User: The target is cysteine proteinase inhibitor 2 from Arabidopsis thaliana.

Target sequence: NPFRKSVVLGGKSGVPNIRTNREIQQLGRYCVEQFNQQAQNEQGNIGSIAKTDTAISNPLQFSRVVSAQKQVVAGLKYYLRIEVTQPNGSTRMFDSVVVIQPWLHSKQLLGFTPVVSPVY

Starting minibinder: QDDDDVSWSKKDIKLQVIAVGLQISEVIRDHLKSGKSLDDKFINLIIKTEKNFMRVMKRQLKKALQ

The predicted pose of the binder on its target:
Amino acid sequence: NPFRKSVVLGGKSGVPNIRTNREIQQLGRYCVEQFNQQAQNEQGNIGSIAKTDTAISNPLQFSRVVSAQKQVVAGLKYYLRIEVTQPNGSTRMFDSVVVIQPWLHSKQLLGFTPVVSPVY
Amino acid sequence: QDDDDVSWSKKDIKLQVIAVGLQISEVIRDHLKSGKSLDDKFINLIIKTEKNFMRVMKRQLKKALQ
């Protein structure tokens, strides 16, 4: 896909009514599923390292998107905050970056990182 | 009726037309700089992308005017 380079023209803007926005909730689910797929592939070849594996337990279960921003980039770039549940039942928050290009039928996960508290 | 469609503002539509136009120009420029030929496969990719893009923009504009 040669159409992957970013062309940023607008700033970020909030997406309202996130709880009831079906398309955004489905997009958040996609991000979690893509992360799970990538994590399974890596775990199958390397084996568990206790420090890293205990920080993020796979697979993650999508719960909901709690907030979102969007940005026009020759596509729509979404910055999602996503609540998930880990296999042990604990909840976590992740920040995800994903670009959608409907005219290419493309969704591209660019980032999926845990939300961490400020260090004091 | 397409449940996956999100209505865009007129501002978003304007920005998309500009952004995608710039992206297409960059794709063509990069293709030429790499020494690749302008074969039918590449030309058809550009034409199809423009056609699909315009279809999506027309649909979004129709929604924004309602």

Advisor: All structures and binding outcomes here are predictions from modeled interfaces, not measurements.

User: The first trial makes V6I and W8F in the binder's opening loop. Val6 touches target Glu23, and Trp8 touches target Leu76 and Trp103. What happens?

Advisor: The pair is predicted to improve binding, giving the current lead. Ile6 adds target Tyr78 and Ile100, while Phe8 adds target Pro102. Together they probably fit this hydrophobic patch better.

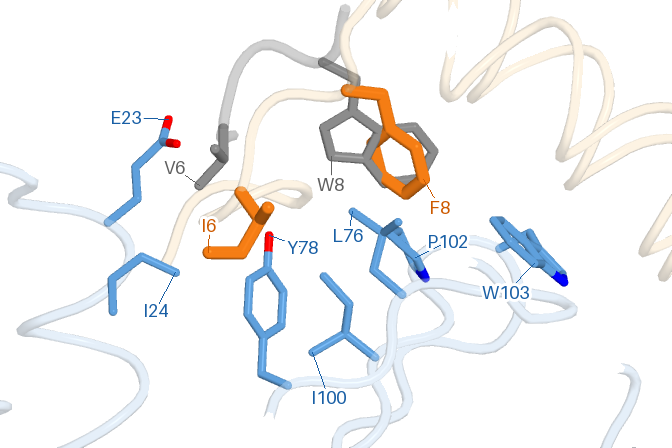
V6I and W8F near target Tyr78 and Trp103, with the old binder overlaid on the new pose: old side chains gray, new orange, target residues blue. Dashes in these pictures mark polar contacts in a single prediction; the description keeps to bonds found in a majority of the models.

User: What about Q16N, Q23E and D30E in helix 1? Gln16 hydrogen-bonds to the target backbone at Gly75, Gln23 does so at Phe3 and Lys5, and Asp30 pairs with target Lys5.

Advisor: Binding is predicted to improve, so these carry forward. Asn16 keeps its bond, but Glu23 loses its hydrogen bonds and Glu30 the salt bridge. The contacts don't readily explain the gain.

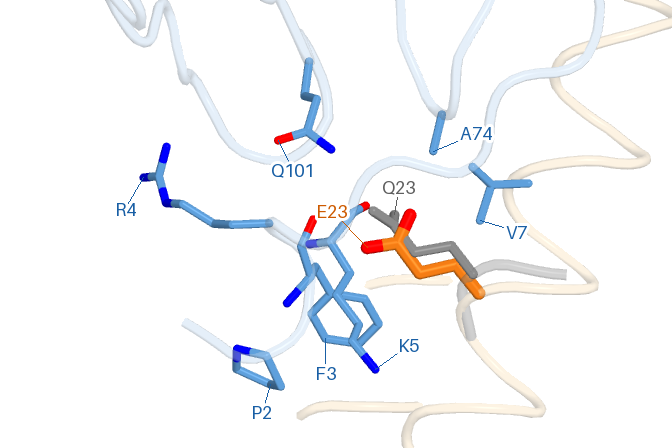
Q23E beside target Phe3 and Lys5.

User: And D4K, D5N and V27I? The loop aspartates graze target Glu23, while Val27 rests against target Pro2 and Phe3.

Advisor: Predicted binding holds level, and the current lead stays. Lys4's backbone bonds to target Gln26 and Lys107, perhaps offsetting Ile27's lost packing.

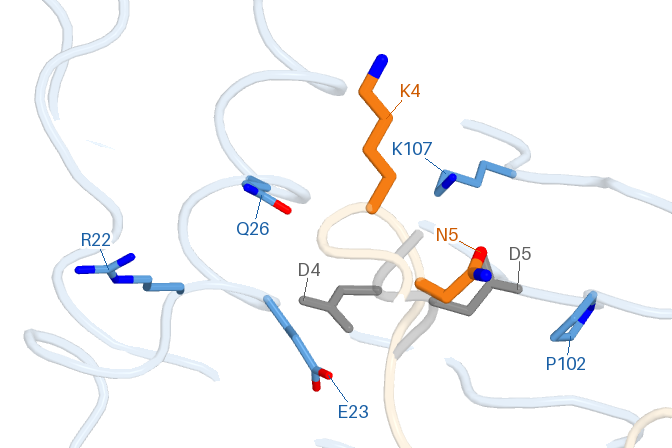
D4K and D5N near target Gln26 and Lys107.

User: How do D12E and E30D fare? Asp12, in helix 1, pairs with target Lys70 and touches Leu76; Glu30 has no stable partner.

Advisor: They leave predicted binding about the same and aren't kept. Glu12 adds target Val72, but either acid makes the salt bridge, which may matter more.

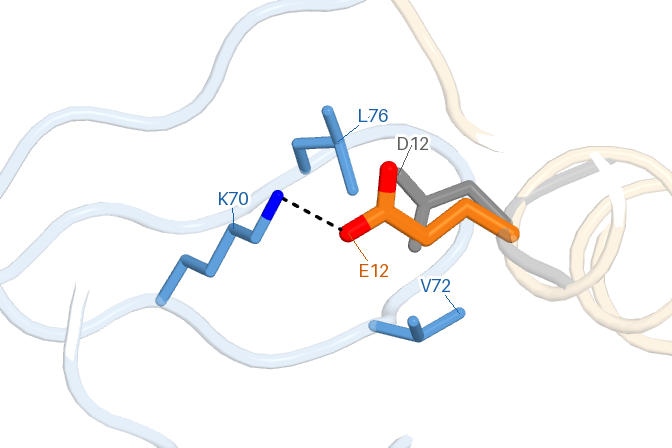
D12E with target Lys70, Val72 and Leu76.

User: Next come I6V, E30D and L45E. Ile6 touches target Glu23, Leu27, Tyr78 and Ile100. Glu30 is unpaired, and Leu45, in helix 2, grazes target Pro2.

Advisor: No clear shift is predicted, so the current lead stands. Val6 retains target Tyr78 and Ile100, apparently enough packing here.

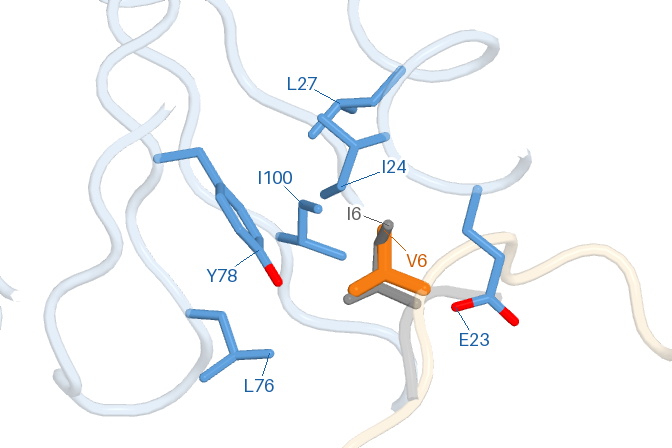
I6V near target Tyr78 and Ile100.

User: What of D12E, E23Q, E50A and M54F? Asp12 pairs with target Lys70, Glu23 touches target Phe3, and Glu50 and Met54 in helix 2 lack lasting target contacts.

Advisor: This set is predicted to improve binding and becomes the current lead. Gln23 again bonds to the backbone of target Phe3 and Lys5, Glu12 adds target Val72, and Glu30 pairs with target Lys5. Glutamine's side chain can donate hydrogen bonds, unlike glutamate's, which plausibly helps, though no change is isolated.

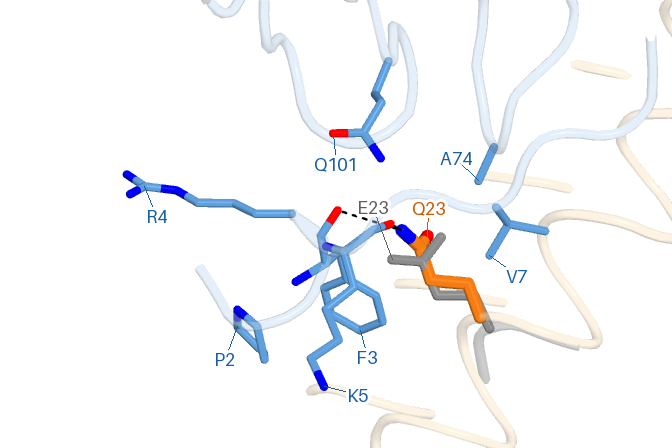
E23Q beside target Phe3, Lys5 and Ala74.

User: Consider N16Y, I18Y and V56K. Asn16 bonds to target Gly75, Ile18 meets target Leu9, and Val56, in helix 2, meets target Pro102 and Trp103.

Advisor: They are predicted to impair binding greatly and are dropped. No reliable binding arrangement emerges. The tyrosines may crowd the interface, and lysine may suit the nonpolar surface poorly.

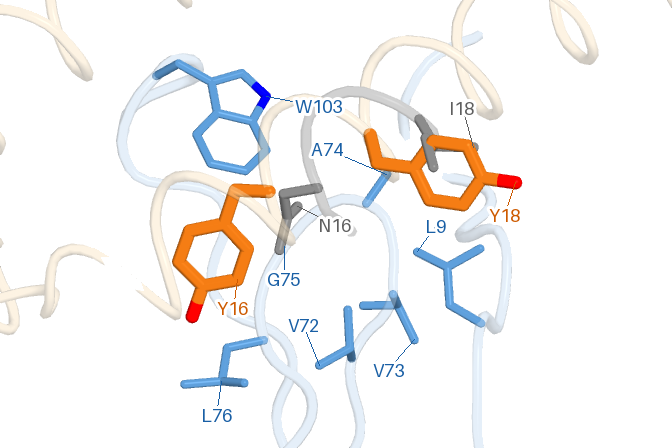
N16Y and I18Y near target Leu9 and Gly75.

User: And I6V, E30D, L45K and I46V? Ile6 sits in the target's Tyr78 patch, and Glu30 pairs with target Lys5. Leu45 touches target Phe3, which Ile46 only brushes.

Advisor: A slight impairment is predicted, so none is kept. Val6 loses target Leu27, and binder Phe8 and Asn52 lose target Trp103, suggesting looser packing.

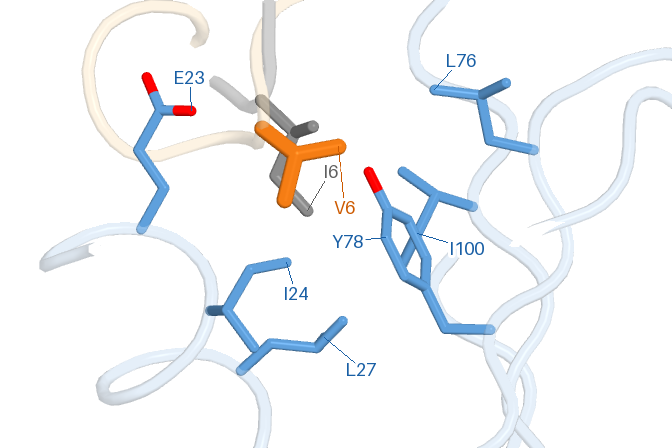
I6V near target Leu27 and Tyr78.

User: What do D5M and F53L do? Asp5 grazes target Glu23, and Phe53, in helix 2, lies against target Trp103.

Advisor: They are predicted to impair binding and are discarded. Both positions keep those neighbors, so the contacts explain little. Perhaps an aromatic ring suits the tryptophan better than leucine does.

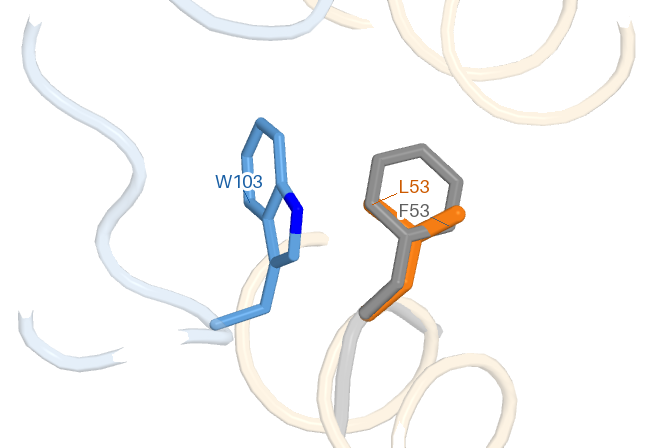
F53L beside target Trp103.

User: Take S7K, L15I, L22H and T49F. Ser7's backbone bonds to target Glu23. The helical Leu15, Leu22 and Thr49 touch target Val72, Val7 and Phe3, respectively.

Advisor: Predicted binding is impaired, leaving the current lead in place. Phe49 adds target Trp103 and Leu104, but Lys7 loses the bond and His22 leaves target Val7. Those losses may outweigh the gain.

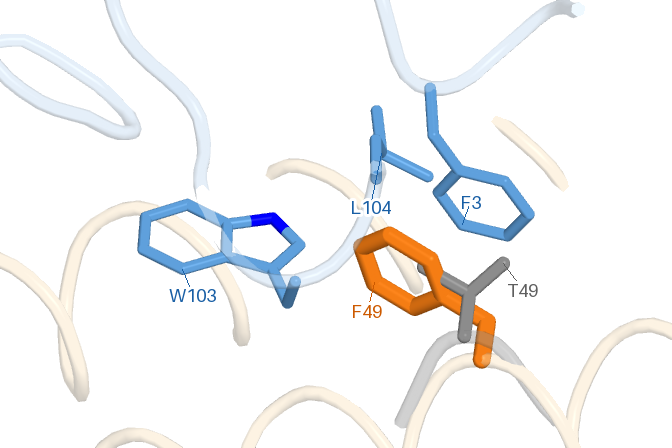
T49F with target Phe3, Trp103 and Leu104.

User: How about F8I and A19Y? Phe8 contacts target Leu76, Ile100, Pro102 and Trp103. Ala19, in helix 1, faces target Leu9 and Ala74.

Advisor: A large impairment is predicted, and both are dropped. Ile8 keeps only target Leu76. Tyr19 bonds to the backbone of target Leu9 and Gly10, but its bulk may displace binder Ile18, which loses target Leu9.

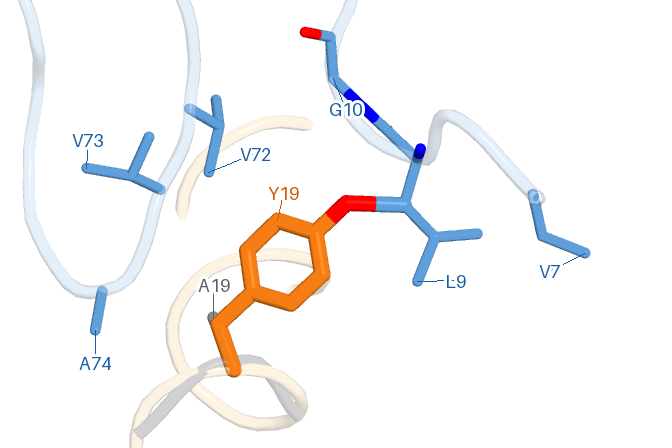
A19Y near target Leu9, Gly10 and Ala74.

User: What follows from I6V, E30D and F54M? Ile6 occupies the target's Tyr78 patch, Glu30 pairs with target Lys5, and Phe54 has no consistent target contact.

Advisor: Predicted binding is essentially unchanged, so the current lead remains. Val6 retains target Tyr78 and Ile100, and Asp30 keeps the salt bridge. Binder Phe54 therefore looks dispensable.

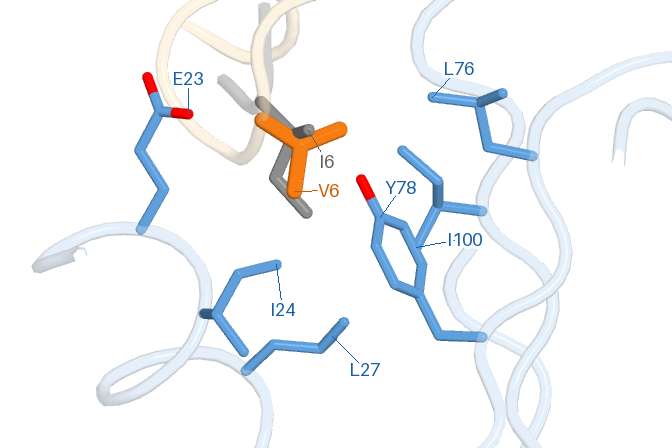
I6V beside target Tyr78 and Ile100.

User: Now I6V, Q23E, V27E and L45K. Ile6 fills that same patch, while Gln23, Val27 and Leu45 surround target Phe3.

Advisor: These are predicted to impair binding and aren't adopted. Glu27 pairs with target Arg4, but Lys45 brings a like charge near that arginine, and Glu23 loses the backbone bonds. Repulsion and lost bonding could both contribute.

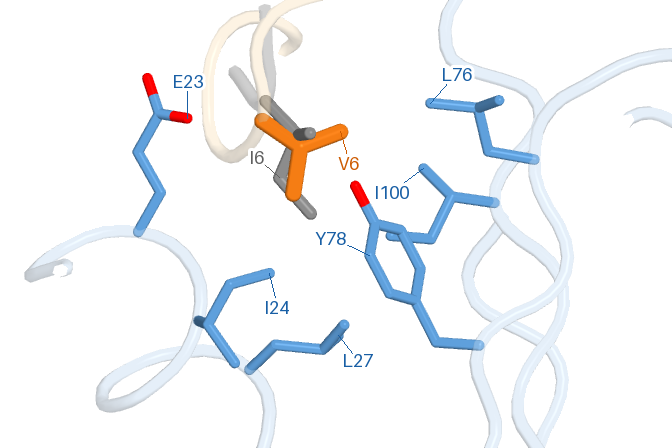
I6V near target Leu27, Tyr78 and Ile100.

User: Suppose I6V, Q23E and V27E come with E30S instead? Ile6, Gln23 and Val27 start with those same contacts, and Glu30 pairs with target Lys5.

Advisor: Again the changes are predicted to impair binding and are dropped. Glu23 bonds to target Arg4's backbone, but Glu27 only brushes target Pro2, and Ser30 cannot form the salt bridge. The hold on the target's N-terminal loop probably loosens.

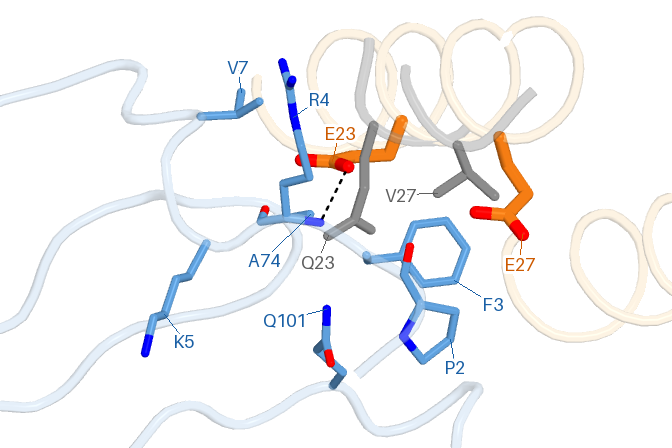
Q23E and V27E near target Pro2, Phe3 and Arg4.

User: What about F8Q, L15D, N16K and F53V? Phe8 and Phe53 touch target Trp103, Leu15 meets target Val72, and Asn16 bonds to target Gly75.

Advisor: Binding is predicted to be severely impaired, so the current lead stays. The modeled placement is too uncertain to assign contacts. Removing rings and adding charges likely spoils a largely hydrophobic face.

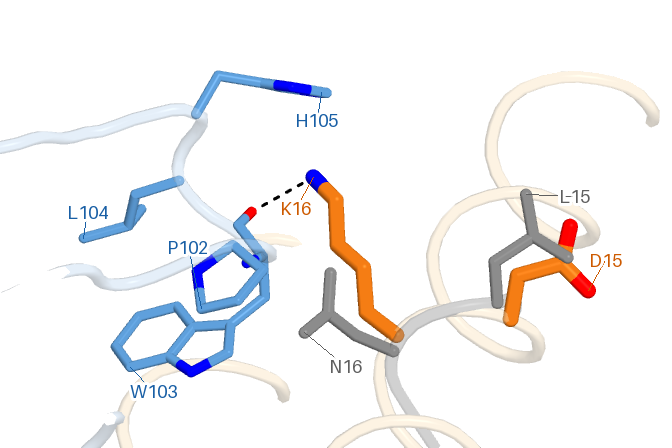
N16K and L15D with target Trp103 and Leu104, the old binder overlaid on the new pose.

User: And I18L, A19F and L45V? Ile18 and Ala19 share target Leu9, while Leu45 touches target Phe3.

Advisor: The trio is predicted to impair binding and is set aside. Phe19 trades target Ala74 for Val72 and Val73, Leu18 loses contact, and Val45 hardly reaches its partner. The new ring may push helix 1 out of position.

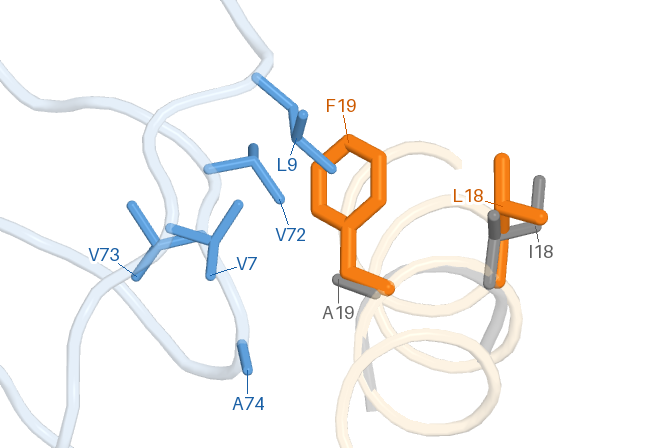
A19F and I18L near target Leu9 and Val72.

User: How do I6R, S7N, F8L and L45Y fare? Ile6 and Phe8 flank target Ile100, Ser7 bonds to target Glu23, and Leu45 touches target Phe3.

Advisor: They are predicted to impair binding sharply, and none carries forward. Arg6 has no stable partner, Asn7's backbone bond shifts to target Lys70, and Leu8 keeps only target Leu76. Although Tyr45 adds target Pro2, the binder's loop probably loses its hydrophobic anchor.

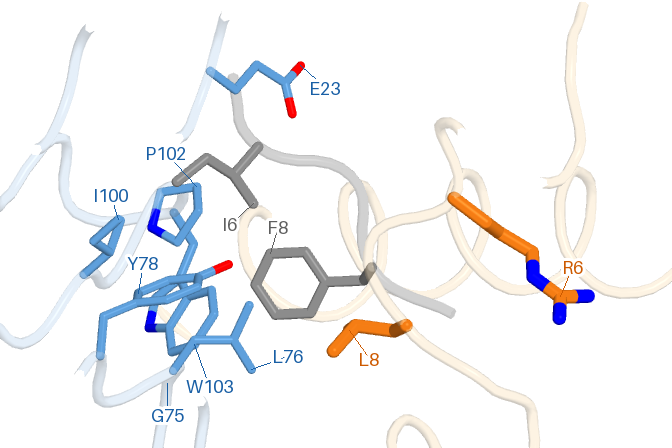
F8L and I6R near target Leu76, Tyr78 and Trp103.

User: What of A19L, V20F and E26D in helix 1? Ala19 touches target Leu9 and Ala74, Val20 touches target Ala74 and Trp103, and Glu26 grazes target Lys5.

Advisor: Impaired binding is predicted, so these aren't kept. Asp26 gains a salt bridge to target Lys5, but Leu19 and Phe20 both lose target Ala74. That spot seems to have little room for bulk.

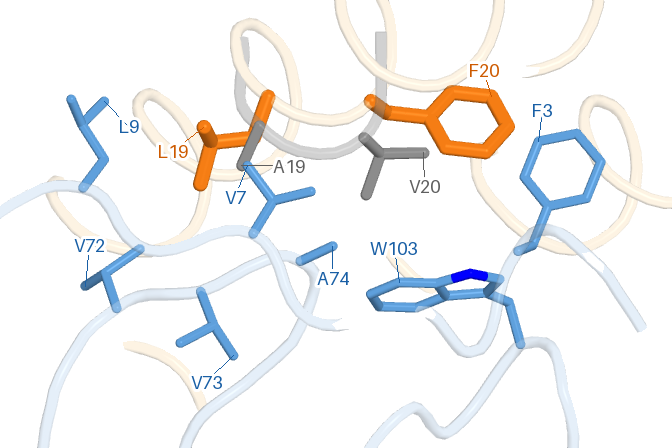
A19L and V20F near target Phe3, Leu9 and Ala74.

User: Which design is best overall, and what does this target want?

Advisor: The sixth trial's design is best, with predicted binding far better than the start's. It carries V6I, W8F, D12E, Q16N, D30E, E50A and M54F.

Final sequence: QDDDDISFSKKEIKLNVIAVGLQISEVIREHLKSGKSLDDKFINLIIKTAKNFFRVMKRQLKKALQ

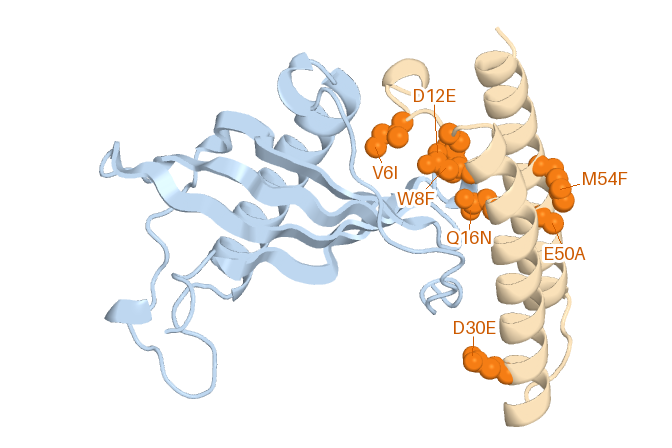
The final complex, target pale blue and binder pale orange, with side chains that differ from the start as orange spheres.

The predictions favor a broad hydrophobic face, though grouped changes leave individual roles inferred. In the binder's loop, that means isoleucine or valine at 6 against target Tyr78 and Ile100, and Phe8 against target Leu76, Pro102 and Trp103. Helix 1 suits small Ala19 and compact Val20 beside target Ala74, with nonpolar side chains at 15, 18, 22 and 27. In helix 2, Phe53 and Val56 cover target Trp103.

The favored polar contacts are an acid at binder position 12 for target Lys70, an acid at 30 for target Lys5, and amides at 16 and probably 23 for the target backbone. The predictions discourage bulk at binder position 19, removing the rings at 8 or 53, and charges at 6, 15, 27 or 56.